Substitutions in a nanobody against a bacterial PqqD family protein

The target was a PqqD family protein from bacteria, with the sequence: MHEEDNLNLHPDILFRAVPPEGVLVDQRVPSVMVVNATGLRMLEMIREKGSRKAVILALADEYEALAETISADVDAFLDDLRSRDMLS

The starting nanobody, numbered sequentially rather than by an antibody scheme, was: EVQLVESGGGLVQPGRSLTLSCAASGFTVGLHRITWYRQAPGKQRELVAFIDAGGTNYADSVKGRFTISRDNAKNSIYLQMNSLRPEDTALYYCAAQRMWFDDDSDEPDYWGQGTQVTVSS

The two are predicted to dock like this:
């Protein structure tokens, strides 16, 4: 398994469901933001799966989408997290 | 590559119906906010309707007449337009944006080229 396939949220990034949305806390700033249901689902999958490939496969199944299409969406989400320094 | 392709426009009489389609490729419609906009010549572009993870929203001028819907299997968004009026005449186009965090930009990331709707006797 390639090193870049591993996914870990920064340990100071906390989130939890406040259905149908979620709340994300960045303890470093500090800041609090609302994450929508889709973003919450992606954060949950990252925490649960720990792997880019596994996240893509799970979301492709859940959204009835091709893995190649979902991979573009997952990478966009990961880039957003990276731009915020939220991945470790 | 990302594409949004609108179809279904045409010339129709007042009171009739049309269904617009927006077919997406390169991204998953279910993970984005998809918005129908319209723009008549010489007027500002206006939001008609959007659909995202939180549901649907409509401009007041179209509530009760237009319905936005999503088909995940076809990666497509539809706009059902009933009881069309001459003032609905415009270029209609779809746009997509990420809406994961509440500090994300309100500007769409991707735009379609549009499909013309003309409501005239």
């Amino acid at each position: 398994m390639h090193e870049e396939d591993n996914l870990n949220l920064h340990p100071d990034i906390l989130f939890r469901a406040v259905p149908p949305e979620g709340v994300l806390v960045d303890q470093r700033v500090p800041s609090v933001m609302v994450v929508n249901a889709t973003g919450l689902r992606m954060l949950e999958m990252i925490r649960e799966k720990g792997s880019r490939k596994a996240v893509i496969l799970a979301l492709a199944d859940e959204y009835e989408a091709l893995a190649e299409t979902i991979s573009a969406d997952v990478d966009a989400f990961l880039d957003d997290l990276r731009s915020r320094d939220m991945l470790s | 590559e990302v594409q949004l392709v609108e179809s279904g426009g045409g010339l129709v009489q007042p009171g009739r119906s049309l269904t617009l389609s927006c077919a997406a490729s390169g991204f998953t419609v279910g993970l984005h906010r998809i918005t129908w906009y319209r723009q008549a010549p010489g007027k500002q572009r206006e939001l008609v309707a959007f659909i995202d993870a939180g549901g649907t929203n409509y401009a007041d001028s179209v509530k009760g007449r237009f319905t936005i819907s999503r088909d995940n299997a076809k990666n497509s968004i539809y706009l059902q337009m009933n009881s069309l009026r001459p003032e609905d005449t415009a270029l209609y186009y779809c746009a997509a944006q990420r809406m994961w965090f509440d500090d994300d930009s309100d500007e769409p990331d991707y735009w379609g080229q549009g499909t013309q709707v003309t409501v005239s006797s």

All structures and binding changes described here were predicted by a model, and none was measured in the lab.

1. The first candidate combined Ala53Gly in CDR2 with Met99Gln and Asp103Gly in CDR3. Ala53 had rested against target Ala37, the Met99 backbone had hydrogen-bonded to target Asn36, and Asp103 had formed a salt bridge with target Arg84. Predicted binding was essentially unchanged, so the starting design remained the reference. Gly53 only grazed the target, Gln99 kept the backbone bond, and the salt bridge disappeared. The lost contacts may have mattered little, or been offset by gains such as a bond from binder His32 to target Asp73.

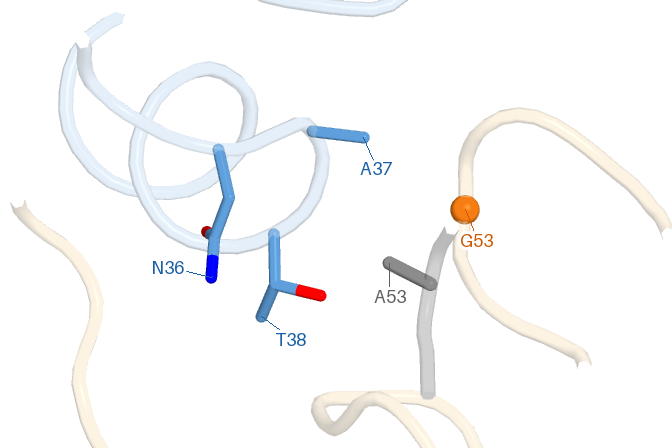
Ala53Gly beside target Asn36, Ala37 and Thr38, with the old side chain in gray, the new residue in orange and the target in blue. The close-ups each come from a single predicted structure, whose polar contacts are dashed; the text follows the consensus of the predictions, so the two can differ.

2. Met99Asn, at the position bonded to target Asn36, came with Asp104Gly, which removed a carboxylate paired with target Arg84 but close to target Asp80. By the model, this candidate was about as likely to bind as the reference, and it was not kept. Asn99 preserved the backbone bond, while Gly104 made no lasting contact. Losing an attraction and a repulsion together may have roughly balanced out.

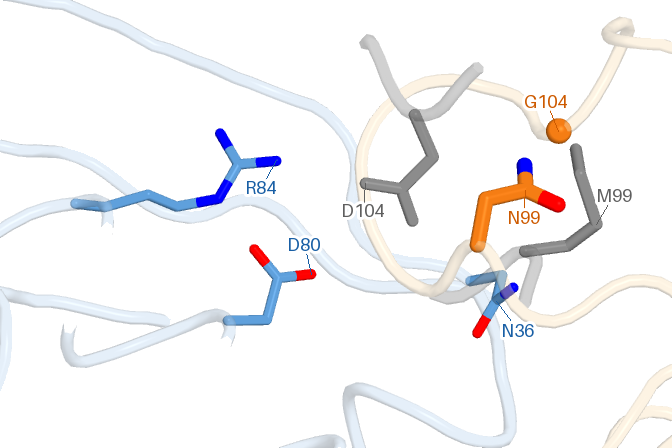
Met99Asn and Asp104Gly with target Asn36, Asp80 and Arg84.

3. Phe27Lys and Asp104Lys replaced a CDR1 ring that skimmed target Thr69 and Asp73, and the aspartate near target Asp80 and Arg84. Predicted binding was greatly reduced. The model could not place the nanobody with confidence, so there were no reliable contacts to explain the loss.

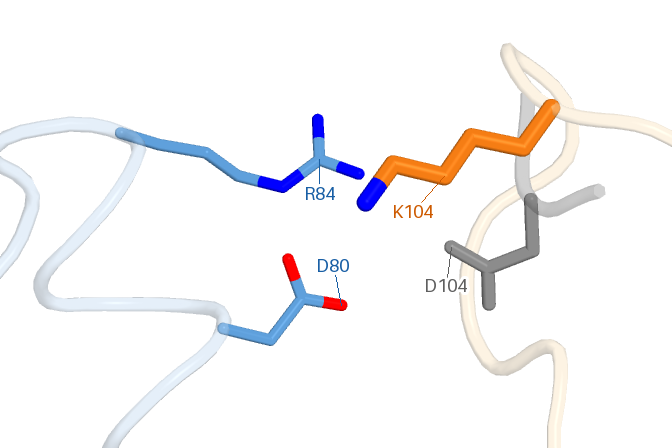
Asp104Lys with target Asp80 and Arg84.

4. Trp100Phe and Phe101Trp exchanged neighbouring aromatics in CDR3. Trp100 had lain against target Thr38, Gly39, Ala76, Phe77 and Asp80, and Phe101 against target Met33, Val35, Phe77, Asp80, Leu81 and Arg84. The exchange improved predicted binding and became the reference. Phe100 kept the main-chain bond to target Asn36 and reached Met42, while Trp101 extended to target Leu24 and Met86 and hydrogen-bonded to Asp80. Binder Arg98 also gained a salt bridge to target Asp73. The indole probably suited its new site by offering both a broad nonpolar face and an NH donor, though the two substitutions could not be credited separately.

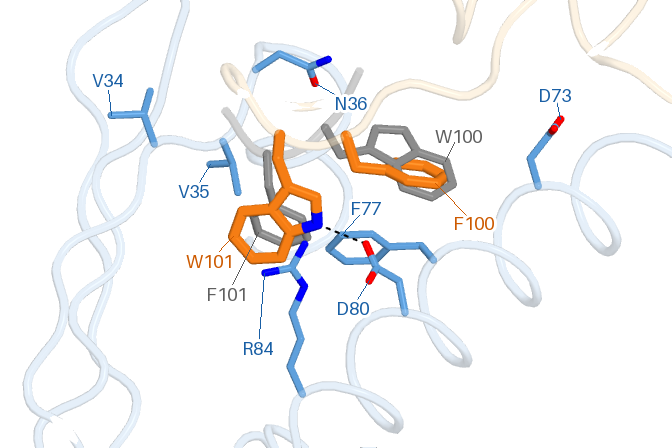
Trp100Phe and Phe101Trp among target Val35, Asn36, Phe77, Asp80 and Arg84.

5. Next came Gly30Phe and Phe100Leu. Gly30 had scarcely reached target Tyr63, whereas Phe100 sat among target Thr38, Gly39, Met42, Ala76 and Phe77. The model judged this candidate less likely to bind. Phe30 found target Thr38, Tyr63 and Ile70, but Leu100 retained only the main-chain bond. New CDR1 packing apparently could not make up for the ring missing from between the target's helices.

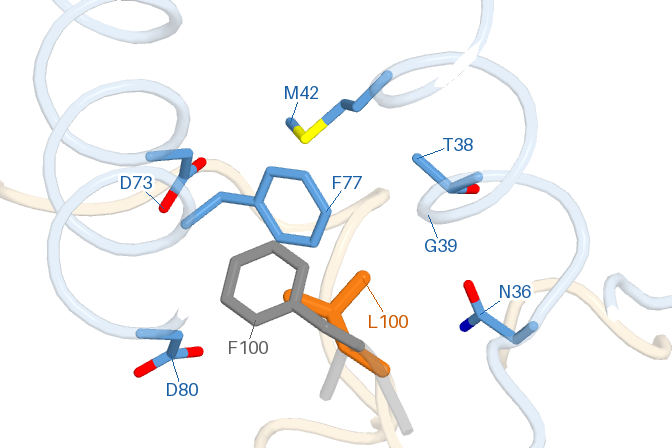
Phe100Leu near target Thr38, Gly39, Met42 and Phe77.

6. Leu31Tyr and Phe100Tyr altered the leucine touching target Thr38, Tyr63, Ile70 and Asp73, and the ring beside target Met42 and Phe77. A large reduction in predicted binding followed. Tyr31 reached target Leu59 but left Asp73. Tyr100 bonded to the backbone of target Asp73 while losing Met42 and Ala76, and binder His32 lost its hydrogen bond. The added bulk may have disturbed the fit around Asp73, but this pair alone could not show which tyrosine was responsible.

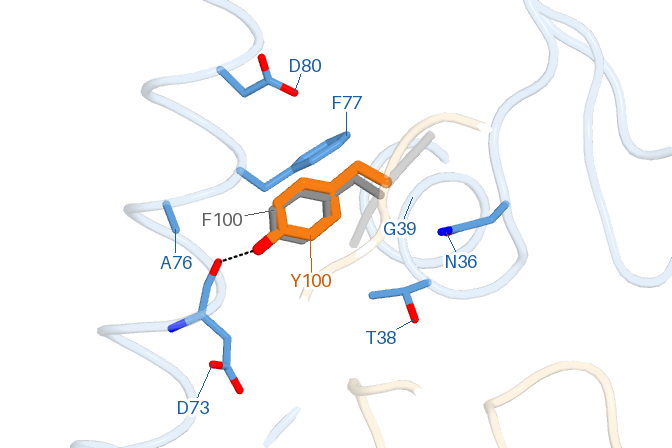
Phe100Tyr with target Thr38, Asp73, Ala76 and Phe77.

7. Gly54Glu was paired with Asp102Ala. Gly54 had made no stable contact, and Asp102 had paired its backbone with target Val34 while holding its charge near target Glu21. Predicted binding improved, and both substitutions passed into the reference. Ala102 kept the backbone bond and packing, Glu54 brushed target Pro20 and Ala37, and binder Thr28 gained hydrogen bonds to target Thr69 and Ile70. Relief of the repulsion with Glu21 seemed the likeliest reason, although it was not tested alone.

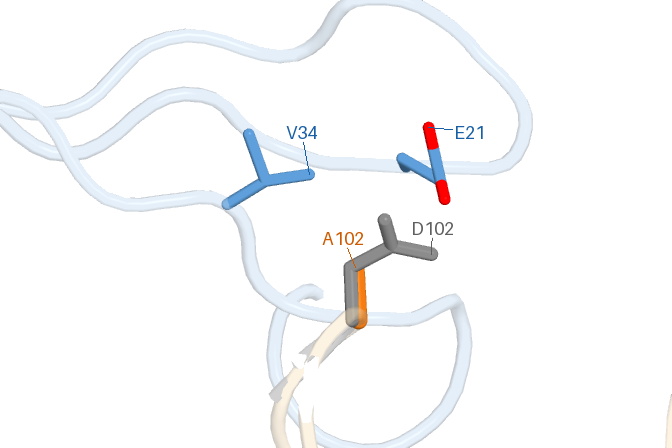
Asp102Ala beside target Glu21 and Val34.

8. Leu31Phe enlarged the residue lying against target Thr38, Tyr63 and Ile70, and Trp101Phe shrank the one spanning target Leu24, Leu81 and Met86 and bonded to Asp80. This candidate was far less likely to bind, by the model. Phe31 added target Met42 and Leu59, but Phe101 gave up the hydrogen bond and its reach to Leu24, Leu81 and Met86. Loss of the indole, crowding at binder position 31, or both could have accounted for it.

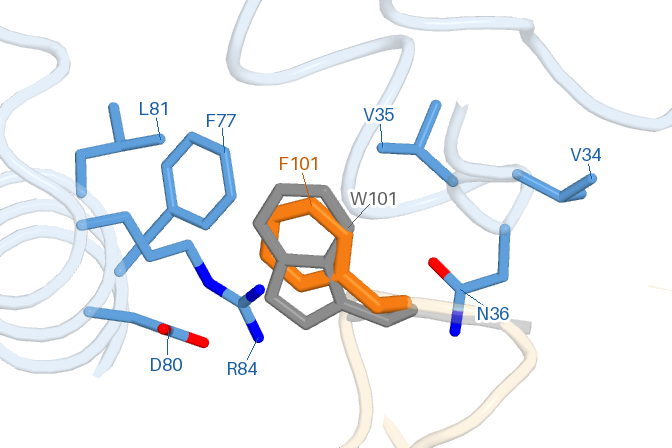
Trp101Phe among target Val35, Phe77, Asp80, Leu81 and Arg84.

9. Thr28Ile and Trp101Tyr changed the threonine bonded to target Thr69, Ile70 and Asp73, along with the indole bonded to target Asp80. Predicted binding was sharply reduced. Ile28 lay against target Tyr63, Ala65, Thr69 and Ile70 without hydrogen bonds. Tyr101 still bonded to target Asp80 but missed Leu24, Leu81 and Met86. Keeping that bond apparently did not compensate for a smaller ring and the loss of polar anchoring in CDR1.

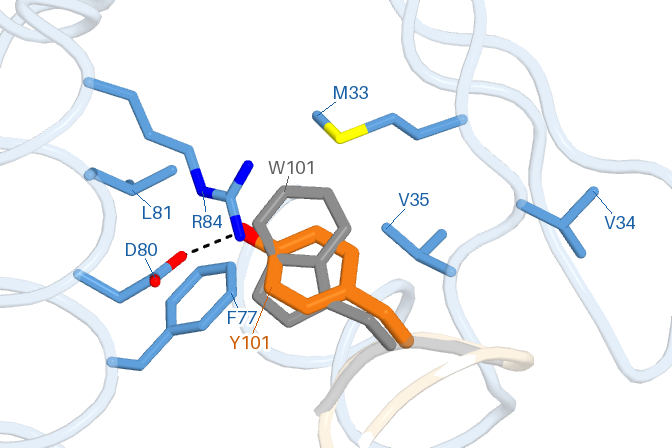
Trp101Tyr with target Met33, Val35, Asp80, Leu81 and Arg84.

10. This candidate carried Phe27Tyr, Leu31Asp and Phe100Ile. Phe27 had been marginal to the interface, while Leu31 and Phe100 had both leaned on target Thr38 and its hydrophobic surroundings. The model rated binding much less likely, and the nanobody shifted on the target. Tyr27 stayed marginal, Asp31 held no contact, and Ile100 touched target Val35 and Phe77 but left Thr38, Gly39, Met42 and Ala76. A carboxylate was probably ill suited to a nonpolar patch beside target Asp73, and losing the ring may have compounded that.

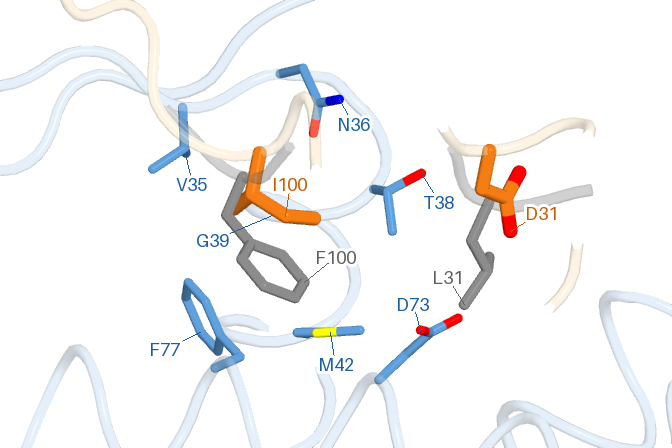
Phe100Ile and Leu31Asp with target Val35, Thr38, Met42, Asp73 and Phe77.

11. Thr28Ser trimmed the residue bonded to target Thr69, Ile70 and Asp73, and Phe100Tyr added a hydroxyl to the ring beside target Met42 and Phe77. Predicted binding stayed about level, and the reference stood. Ser28 kept its backbone bond to target Asp73, while Tyr100 retained most of the ring's packing and bonded to that aspartate's backbone. Tyrosine thus appeared tolerable here, which pointed to Leu31Tyr as the likelier problem in candidate 6.

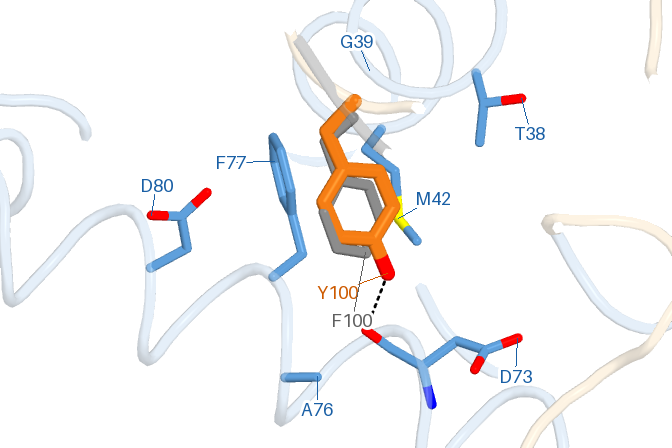
Phe100Tyr among target Thr38, Gly39, Met42, Asp73 and Phe77.

12. His32Tyr, Met99Ile and Ala102Gly replaced residues that hydrogen-bonded to target Asp73, Asn36 and Val34, respectively. Together they reduced predicted binding. Tyr32 still bonded to Asp73, but Ile99 traded its backbone bond for packing on Asn36, and Gly102 kept its bond while losing the packing on Val34. A looser hold on this stretch of the target was a plausible cause, although binder Thr28 also lost hydrogen bonds.

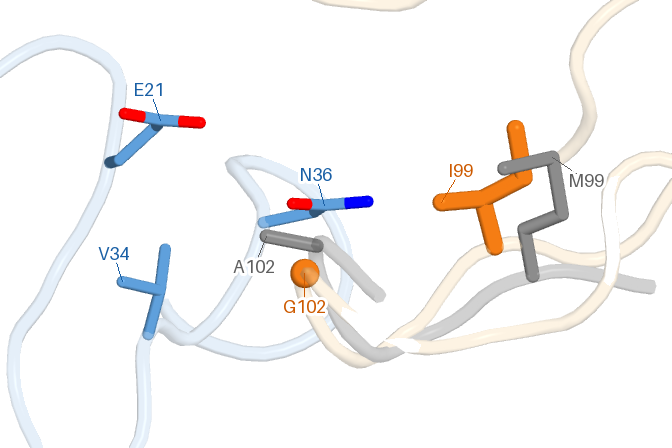
Ala102Gly and Met99Ile beside target Glu21, Val34 and Asn36.

13. Thr28Tyr and Ala102Ile put larger side chains where threonine had bonded to target Thr69, Ile70 and Asp73, and alanine had touched target Val34. By the model, the result was much less likely to bind. Tyr28 spread over target Tyr63 and Ala65 but lost the threonine's side-chain bonds, and Ile102 added target Glu21 and Asn36. Binder Leu31 lost its backbone bond to target Thr38, suggesting that the bulk disturbed the seating of the loops.

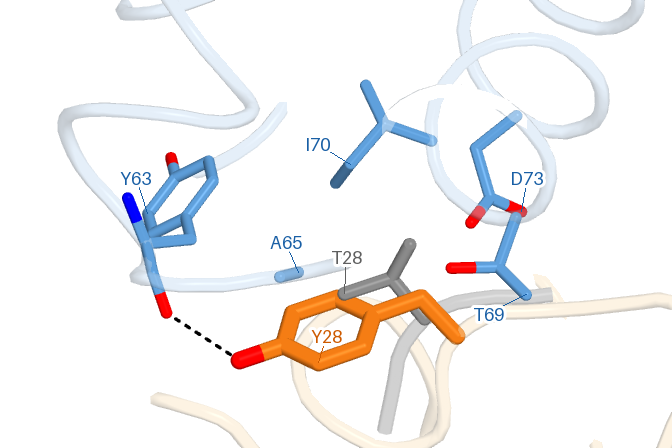
Thr28Tyr with target Tyr63, Ala65, Thr69, Ile70 and Asp73.

14. His32Phe, Met99Asp and Asp103Gly came together. His32 had bonded to target Asp73, Met99 had held target Asn36 only through its backbone, and Asp103 had no persistent partner. Predicted binding was improved, making this the reference. Asp99 packed against target Asn36, bonded to it through both side chain and backbone, and added a backbone bond to target Thr38. Phe32 hardly touched Asp73, and Gly103 remained free. The polar network around Asp99 was the most plausible source of the gain, though no candidate isolated it.

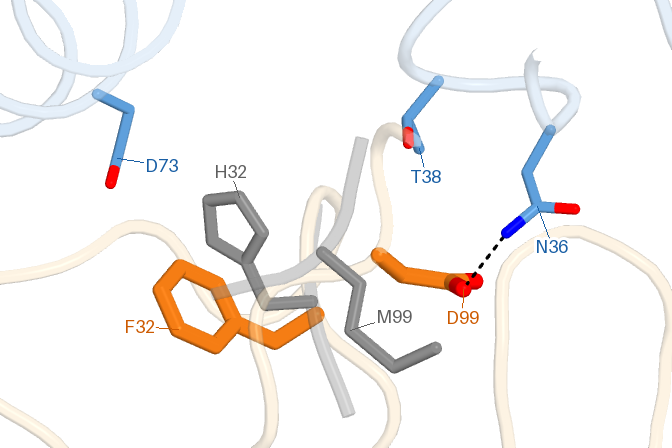
Met99Asp and His32Phe with target Asn36, Thr38 and Asp73.

15. Phe100His and Ala102Gly changed the ring against target Thr38, Gyl39, Met42 and Phe77, and the methyl against target Val34. Predicted binding fell steeply. Both main-chain bonds survived and His100 bonded to Thr38, but the packing on Met42 and Val34 was gone. A smaller, polar ring probably fitted this largely nonpolar site poorly, and glycine may also have made the loop more flexible.

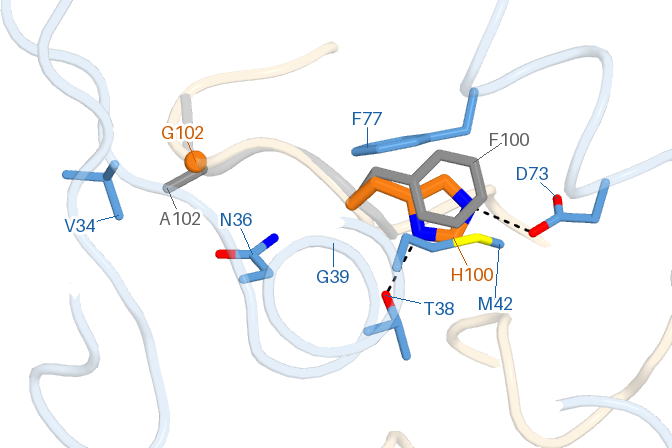
Phe100His and Ala102Gly with target Val34, Asn36, Thr38, Met42 and Phe77.

16. Glu54Asp, Asp99Met and Ala102Asp altered residues that lay against target Pro20, Asn36 and Val34, respectively. The model found this candidate far less likely to bind. Asp54 lost Pro20, Met99 kept only a backbone bond to Asn36, and Asp54 and Asp102 both sat near the negative charge of target Glu21. Lost hydrogen bonds and renewed repulsion were the likely causes, in keeping with candidates 7 and 14.

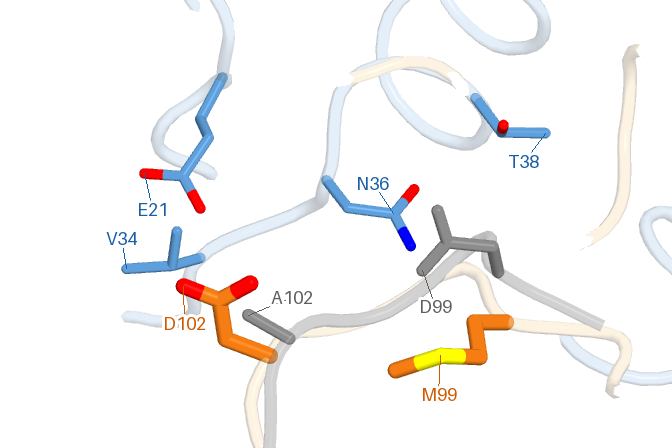
Ala102Asp and Asp99Met beside target Glu21, Val34, Asn36 and Thr38.

The best design was candidate 14, which carried His32Phe, Gly54Glu, Met99Asp, Trp100Phe, Phe101Trp, Asp102Ala and Asp103Gly. Its interface was modelled with confidence, and its predicted binding was greatly improved over the start.

Its sequence was: EVQLVESGGGLVQPGRSLTLSCAASGFTVGLFRITWYRQAPGKQRELVAFIDAEGTNYADSVKGRFTISRDNAKNSIYLQMNSLRPEDTALYYCAAQRDFWAGDSDEPDYWGQGTQVTVSS

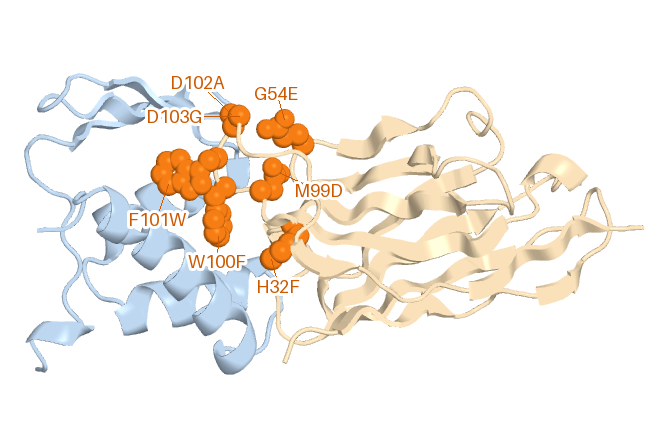
The final complex, with the target in pale blue, the nanobody in pale orange and the side chains that differ from the start as orange spheres.

The predictions favored a binder whose CDR3 residues 99 to 102 hydrogen-bonded through their backbone to target Val34 and Asn36. Within that stretch they favored aspartate at 99 to engage target Asn36, and phenylalanine at 100 against target Met42 and Phe77, with tyrosine apparently tolerated. Tryptophan at 101 covered a broad nonpolar patch while bonding to target Asp80, and a small, neutral alanine at 102 touched target Val34. Binder Arg98 supported this arrangement by pairing with target Asp73. In CDR1, the model favored a small hydroxyl residue at 28 near that same aspartate, and leucine at 31 against target Tyr63 and Ile70.

Since substitutions always came in groups, the things to avoid were inferred from combinations. On the binder, the predictions disfavored bulky residues at 28, aromatic or acidic ones at 31, aliphatic residues or histidine at 100, smaller rings at 101, and glycine, isoleucine or aspartate at 102.